Shaping a helical minibinder against an SRPBCC domain

A lone tryptophan lies in the site considered here, on an SRPBCC domain-containing protein from Actinacidiphila. The site also holds leucines, phenylalanines, acidic side chains and several arginines.

The target sequence: MTSDNSYTKTLSLAATREEVFAALTDPDQVTAWWSAKSTTGSGETGGELQITFGTEEQPTVMRVLAAHRPDVVVWEVTSSPLIPDWEGTRPTFTMTTTDGGCRLDFTHHGLVPTLECFELCNVDWRRFLVRLGAHAEQHG

The starting binder, 78 residues long: MELEELKKEFEKLFKKIEYLYKEAEKRNVKKGLKAYLKALRYFRYIVERADGDPEAYEVAIKLFRKFVKRLEKYLKNQ

Modelled complex:
Amino acid sequence: MTSDNSYTKTLSLAATREEVFAALTDPDQVTAWWSAKSTTGSGETGGELQITFGTEEQPTVMRVLAAHRPDVVVWEVTSSPLIPDWEGTRPTFTMTTTDGGCRLDFTHHGLVPTLECFELCNVDWRRFLVRLGAHAEQHG
Amino acid sequence: MELEELKKEFEKLFKKIEYLYKEAEKRNVKKGLKAYLKALRYFRYIVERADGDPEAYEVAIKLFRKFVKRLEKYLKNQ
């Protein structure tokens, strides 16, 4: 089994790379597209995002391993109280300019089919990546 | 299956997980607590985040059936 079984999704967006990058690095924008209650911290390289989705007492924590404006954002999940299998995994966003705006290539490194959460996370990422795209297209 | 039937099946499975956890607790099967806490976290996530999506509930039902089998296995191995 290869390590490249990780969940992937590609979207073609009308938003620019810069608009998608902002949606991933601005805590208020993360709150909006992910339908969270709040996001605090910093979305810049070396920073940390703390995301509260609902009534949980502890946030989901993303260490920002890379935020290379305007085309790469890499998070590492250091705490995941709602979805424990996420801990240690790396949601990775790559943006490439296209004639219509931007291609978003998403890979959640470590989110593999053998994880208990895989099917649930697949459904959720399909929904929320669409919301991310729609948010970025409207915010620009 | 209709959304309301899916929600009822999902909640019924969680109640069965709680029952099986209580049986595991009575027998000092320590693995039961870890499995229950994980299922409780997923239960809360799905109830708050599924947004009425039947596909999310269908996947949740499959996941919770696996937790039921896991807890039953822990109890059988006593």

All structures and effects described here are computed predictions, not measurements. Each design makes one or two replacements in the parent, the best binder so far. The binder meets the target through its second and third helices and the loop between them.

Problem: Compared with the parent, does K66R improve predicted binding?

Solution: No, it is on a par. Lys66, on the binder's third helix, has no steady partner, and arginine only grazes target Glu116. The parent stays.

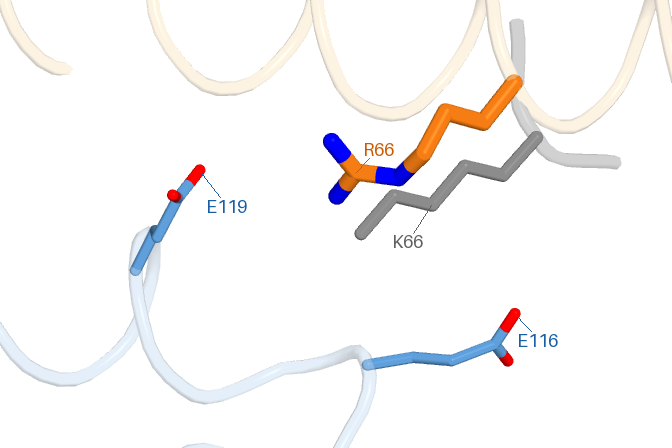
K66R near target Glu116 and Glu119, with the old side chain gray, the new one orange and target residues blue. Throughout, dashed lines are the polar contacts of just the one model drawn; the text follows the consensus of the predictions, so the two can differ.

Problem: Would Y45G with E48T disrupt modelled binding?

Solution: No, it looks undisturbed. On the second helix, glycine gives up Tyr45's packing against target Leu82, Ile83, Leu120 and Asp124, while Thr48 trades hydrogen bonds to target Thr55 for contact with Phe53. New salt bridges from binder Arg41, Arg49 and Asp53 may compensate. Neither replacement is kept.

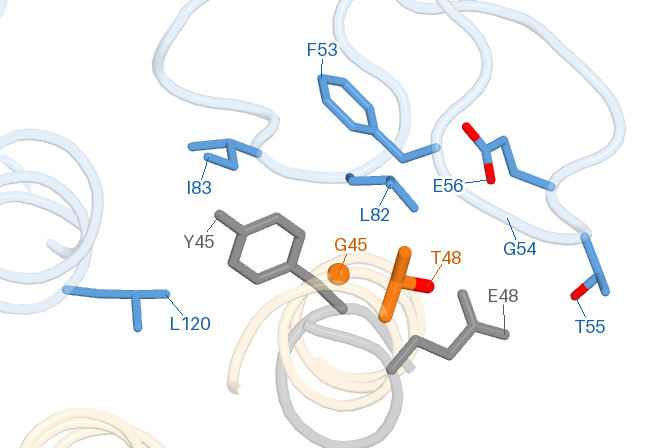
Y45G and E48T beside target Phe53, Thr55, Leu82, Ile83 and Leu120.

Problem: Does the design with K38I and A56F lose or gain predicted affinity?

Solution: Neither. Isoleucine forfeits the second-helix salt bridges from Lys38 to target Asp85 and Glu116. On the third helix, Phe56 rests against target Leu120, Val123 and Asp124, where alanine made little contact. The effects may cancel, and the parent stands.

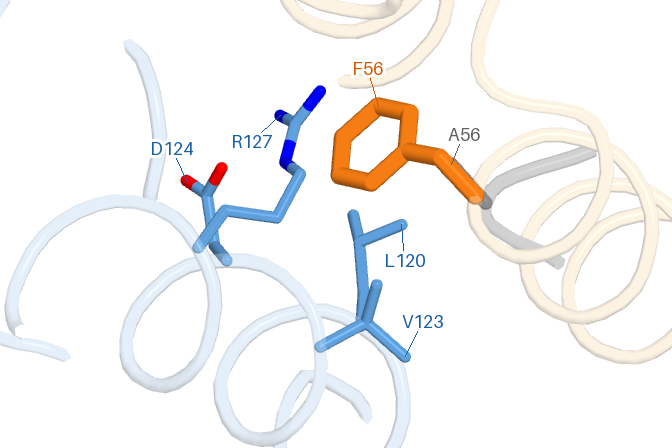
A56F facing target Leu120, Val123, Asp124 and Arg127.

Problem: Is the A56T design expected to bind worse?

Solution: No, better. Alanine brushes target Leu120 and Val123, and threonine extends that light touch to Asp124 and Arg127. A small side chain with both a methyl and a hydroxyl plausibly suits this border between greasy and charged surface. This becomes the parent.

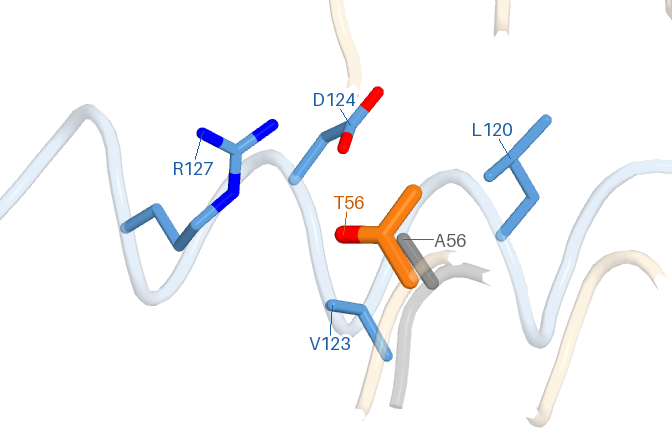
A56T among target Leu120, Val123, Asp124 and Arg127.

Problem: Do V59A and K62N together improve computed binding?

Solution: Yes, it improves. On the third helix, Ala59 keeps valine's contacts with target Glu119 and Leu120, and Asn62 swaps a salt bridge to Glu119 for a hydrogen bond and packing. Binder Lys38 and Tyr42 gain contact with target Pro84, so smaller side chains may let the helices settle better. Both replacements carry forward, their separate shares unknown.

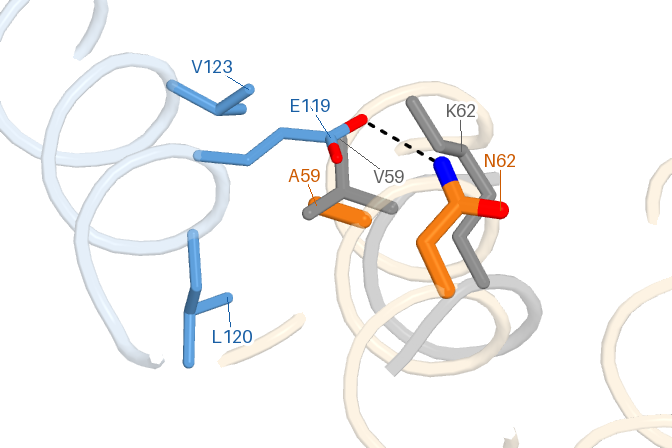
V59A and K62N opposite target Glu119, Leu120 and Val123.

Problem: Would E55N with L63R disrupt predicted binding?

Solution: Yes, severely. Both sit on the third helix. Asn55 loses glutamate's salt bridge to target Arg126 and most of its contact with Val123. Arg63 adds a salt bridge and a hydrogen bond to target Glu116, which leucine simply leaned on, but binder Lys38 and Tyr42 come away from Pro84. Either replacement could be responsible, and both are dropped.

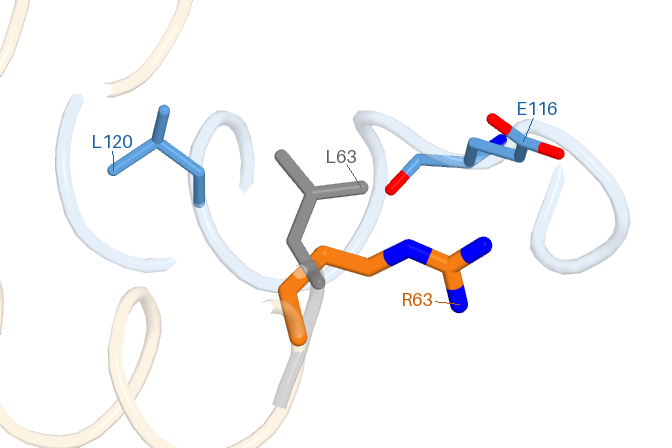
L63R beside target Glu116 and Leu120.

Problem: Does E48I lose or gain modelled affinity relative to the parent?

Solution: Neither. Binder Glu48 hydrogen-bonds to target Thr55 but lies near the like charge of Glu56. Isoleucine instead nestles against target Phe53, Glu56 and Leu82, apparently an even trade. The parent is unchanged.

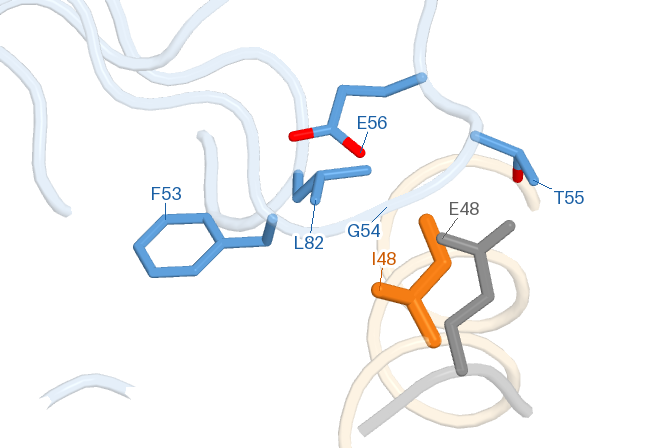
E48I near target Phe53, Thr55, Glu56 and Leu82.

Problem: Is a design combining E48I with D53N predicted to bind worse?

Solution: No, better. Ile48 makes the same contacts as before, and Asn53, in the binder's loop, lies against target Arg127 as aspartate did. Binder Thr56 gains a hydrogen bond to target Asp124, and Arg41 a salt bridge to Glu87. Since E48I alone was neutral, D53N seems to tip the balance, perhaps by removing a negative charge near Asp124, though it may need Ile48 alongside. Both enter the parent.

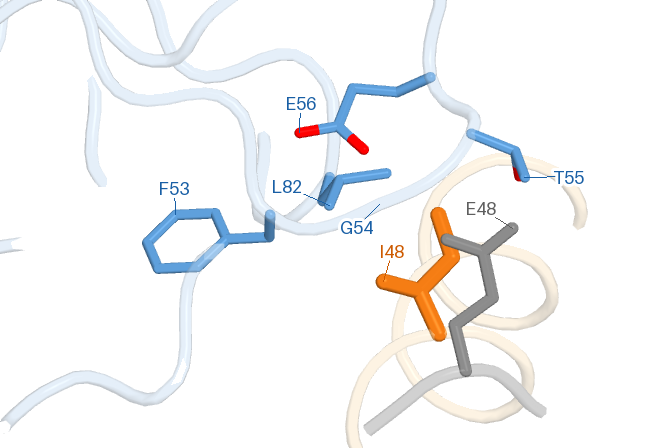
E48I against target Phe53, Glu56 and Leu82.

Problem: Does expected binding improve with A50G and N53E?

Solution: No, it declines. In the loop, glycine loses alanine's faint contact with target Arg127, while Glu53 still lies against that arginine. Binder Thr56 loses its packing on target Asp124, and Phe67 on Glu116. The restored negative charge or a floppier loop could be the cause. The parent holds.

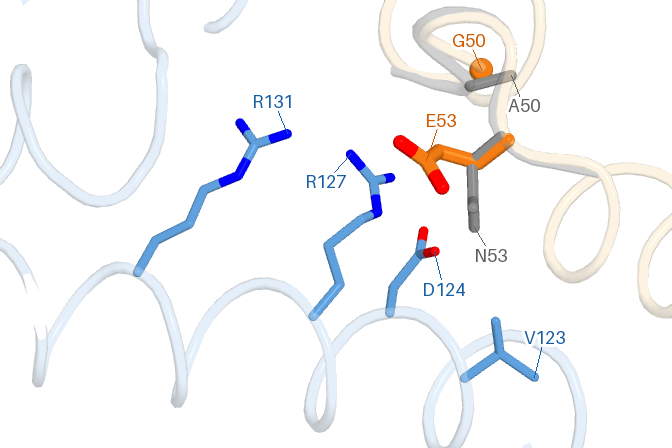
N53E and A50G near target Asp124, Arg127 and Arg131.

Problem: Would R49M with A50G disrupt computed binding?

Solution: No, it looks undisturbed. At the end of the second helix, methionine preserves Arg49's packing on target Phe53 and Phe128 but cannot hydrogen-bond to the backbone of Trp34 and Ser35. Gly50 still skims target Arg127, and its tolerance here casts suspicion on N53E in the previous design. Neither replacement is adopted.

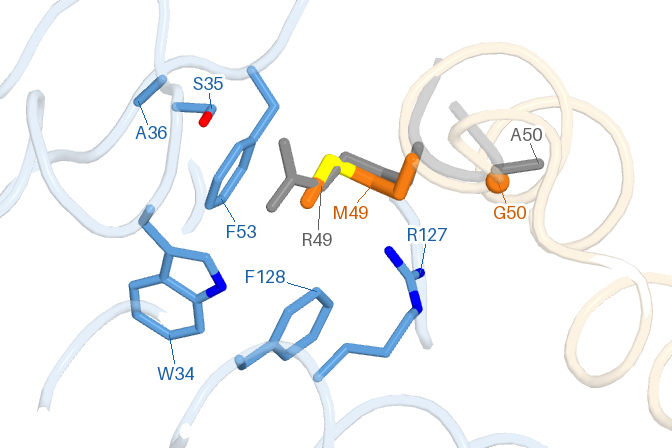
R49M and A50G by target Trp34, Ser35, Phe53, Arg127 and Phe128.

Problem: Does K38R lose or gain predicted affinity?

Solution: Neither. Arginine keeps lysine's salt bridges to target Asp85 and Glu116 and its contact with Pro84. Either positive side chain seems to suit this acidic spot, and lysine stays.

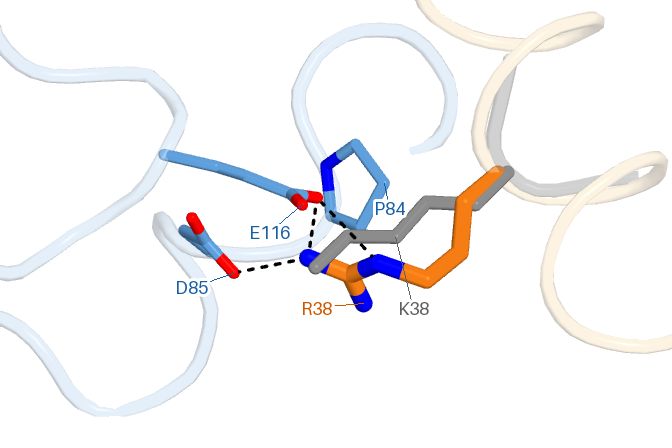
K38R with target Pro84, Asp85 and Glu116.

Problem: Is the R41S design expected to bind worse?

Solution: No, about equally. On the second helix, serine gives up Arg41's salt bridge to target Glu87 and hydrogen bond to Ser80. It still bonds to the Pro81 backbone and touches Pro84, which appears sufficient. The parent keeps arginine.

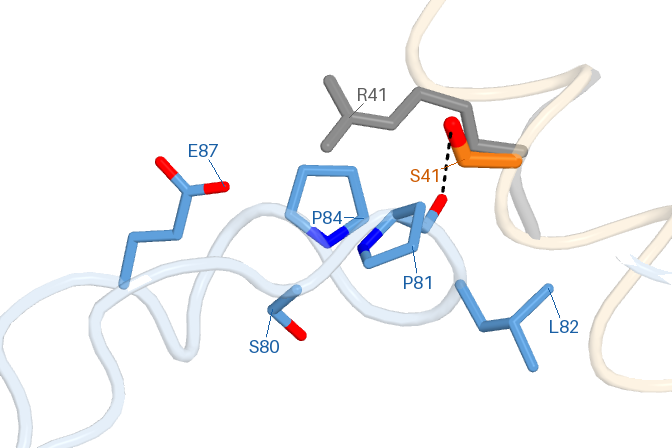
R41S alongside target Ser80, Pro81, Pro84 and Glu87.

Problem: Do Y42L and R49Y improve modelled binding?

Solution: No, it declines. Tyr42, on the second helix, spans target Ile83, Pro84, Cys117 and Leu120 and hydrogen-bonds to Asp85, whereas leucine only grazes Leu82 and Leu120. Binder Lys38 also loses Pro84 and Asp85. Tyr49 stays well engaged with target Ser35, Phe53 and Gly54, so position 42 is the likelier cause. Both are discarded.

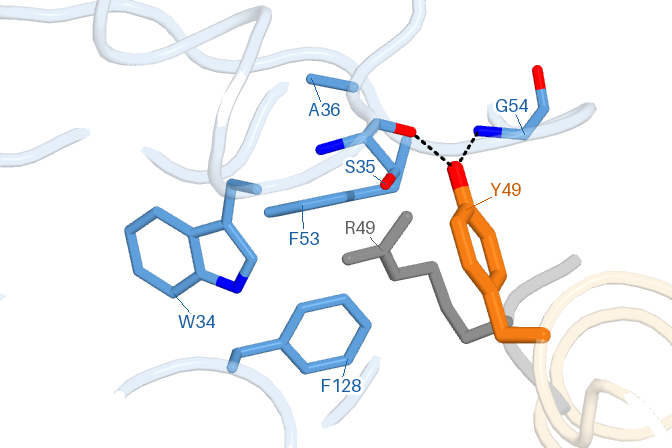
R49Y near target Trp34, Ser35, Phe53 and Gly54.

Problem: Would Y42F disrupt predicted binding?

Solution: Yes, it would. Phenylalanine still reaches target Cys117 and Leu120, but the hydrogen bond to Asp85 goes, along with the packing on Ile83 and Pro84. Binder Arg41 and Asp51 lose salt bridges too. Only a hydroxyl has been removed, suggesting that it holds the ring in place. Tyrosine remains.

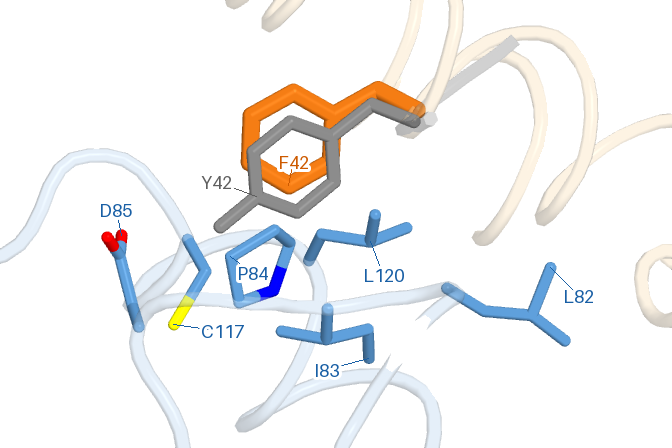
Y42F amid target Ile83, Pro84, Asp85, Cys117 and Leu120.

Problem: Does the design with D51E and N62K lose or gain computed affinity?

Solution: Neither. In the loop, the longer Glu51 pairs with target Arg131 as well as Arg127, while Lys62 turns the hydrogen bond to Glu119 back into a salt bridge. The extra charge pairs bring no clear benefit, so the parent stays.

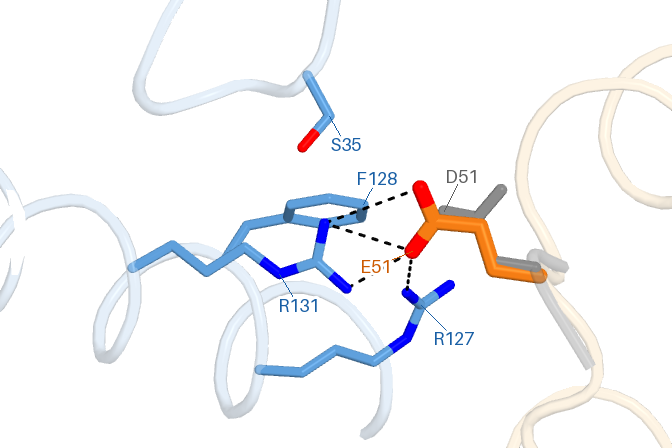
D51E facing target Arg127 and Arg131.

Problem: Is a design with R49V and A50Y predicted to bind worse?

Solution: Yes, much worse. Val49 loses arginine's hydrogen bonds and only skims target Arg127 and Phe128. Tyr50 finds no steady partner where alanine brushed Arg127, and binder Thr56 loses its packing on Asp124. A branched residue at the helix end or a bulky one in the loop might distort the turn. Both are dropped.

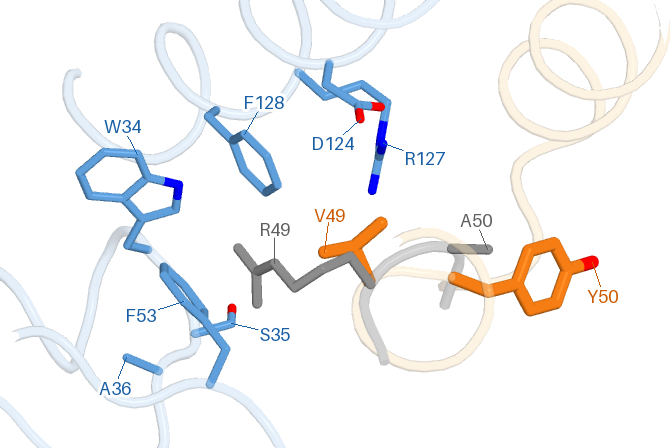
R49V and A50Y near target Trp34, Phe53, Arg127 and Phe128.

Problem: Does expected binding improve with N62W and F67L?

Solution: No, it declines. On the third helix, tryptophan abandons asparagine's hold on target Glu119, and leucine scarcely reaches Glu116, where phenylalanine rested. Binder Ile46 also loses target Leu120. The blame cannot be divided, and the parent stands.

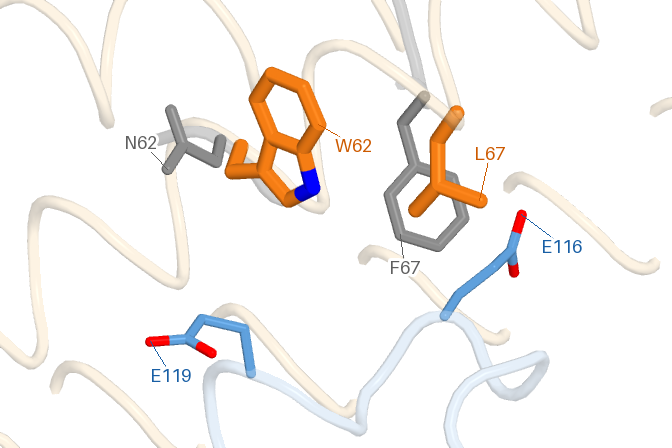
N62W and F67L opposite target Glu116 and Glu119.

Problem: Would R49A disrupt modelled binding?

Solution: No, it looks undisturbed. Alanine loses every side-chain contact of Arg49, keeping just the backbone hydrogen bond to target Arg127. Binder Tyr45 picks up target Phe128 and Ile48 picks up Gly54, perhaps compensating. The lost arginine contacts alone therefore seem unable to explain the earlier declines involving this position. Arginine stays.

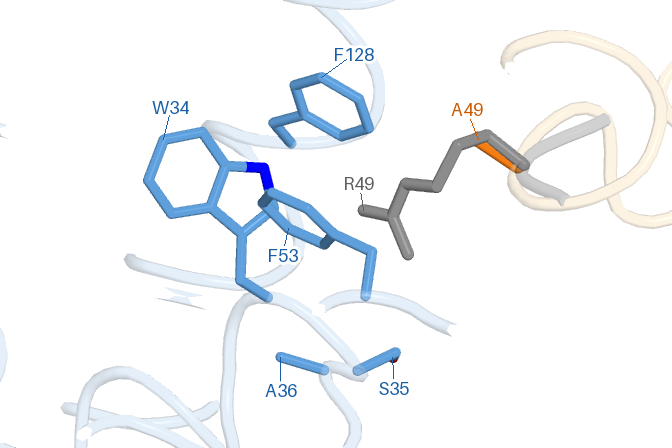
R49A beside target Trp34, Ser35, Phe53 and Phe128.

The best design carries E48I, D53N, A56T, V59A and K62N. It is predicted to bind far better than the start, with a confidently modelled interface.

Its sequence: MELEELKKEFEKLFKKIEYLYKEAEKRNVKKGLKAYLKALRYFRYIVIRADGNPETYEAAINLFRKFVKRLEKYLKNQ

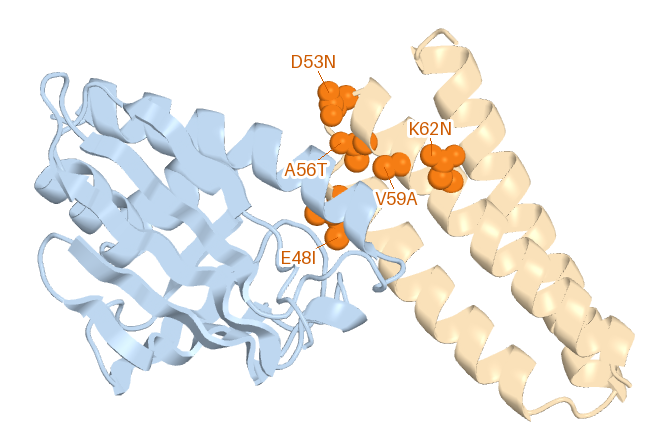
The final complex, with the target pale blue, the binder pale orange and side chains that differ from the start as orange spheres.

What does this target want from a binder? The predictions favor tyrosine at position 42, its ring over target Ile83, Pro84, Cys117 and Leu120 and its hydroxyl on Asp85. They also favor threonine at 56, which in the best design hydrogen-bonds to target Asp124 and Arg127. Two pairs help as well: small Ala59 with polar Asn62 opposite target Glu119 and Leu120, and hydrophobic Ile48 by target Phe53 and Leu82 with uncharged Asn53 by Arg127.

Around these, binder Tyr45 and Ile46 cover target Leu120, positive residues at 38 and 70 meet Glu116, and acidic ones at 51 and 55 meet Arg127 and Arg126. Positions 41, 49 and 66 tolerate some change, and extra salt bridges are no guarantee of a predicted gain.

The clearest thing to avoid is losing the Tyr42 hydroxyl. With less certainty, since each came in a pair, the predictions discourage Gly50 with Glu53, Trp62 with Leu67, and especially Asn55 with Arg63 or Val49 with Tyr50.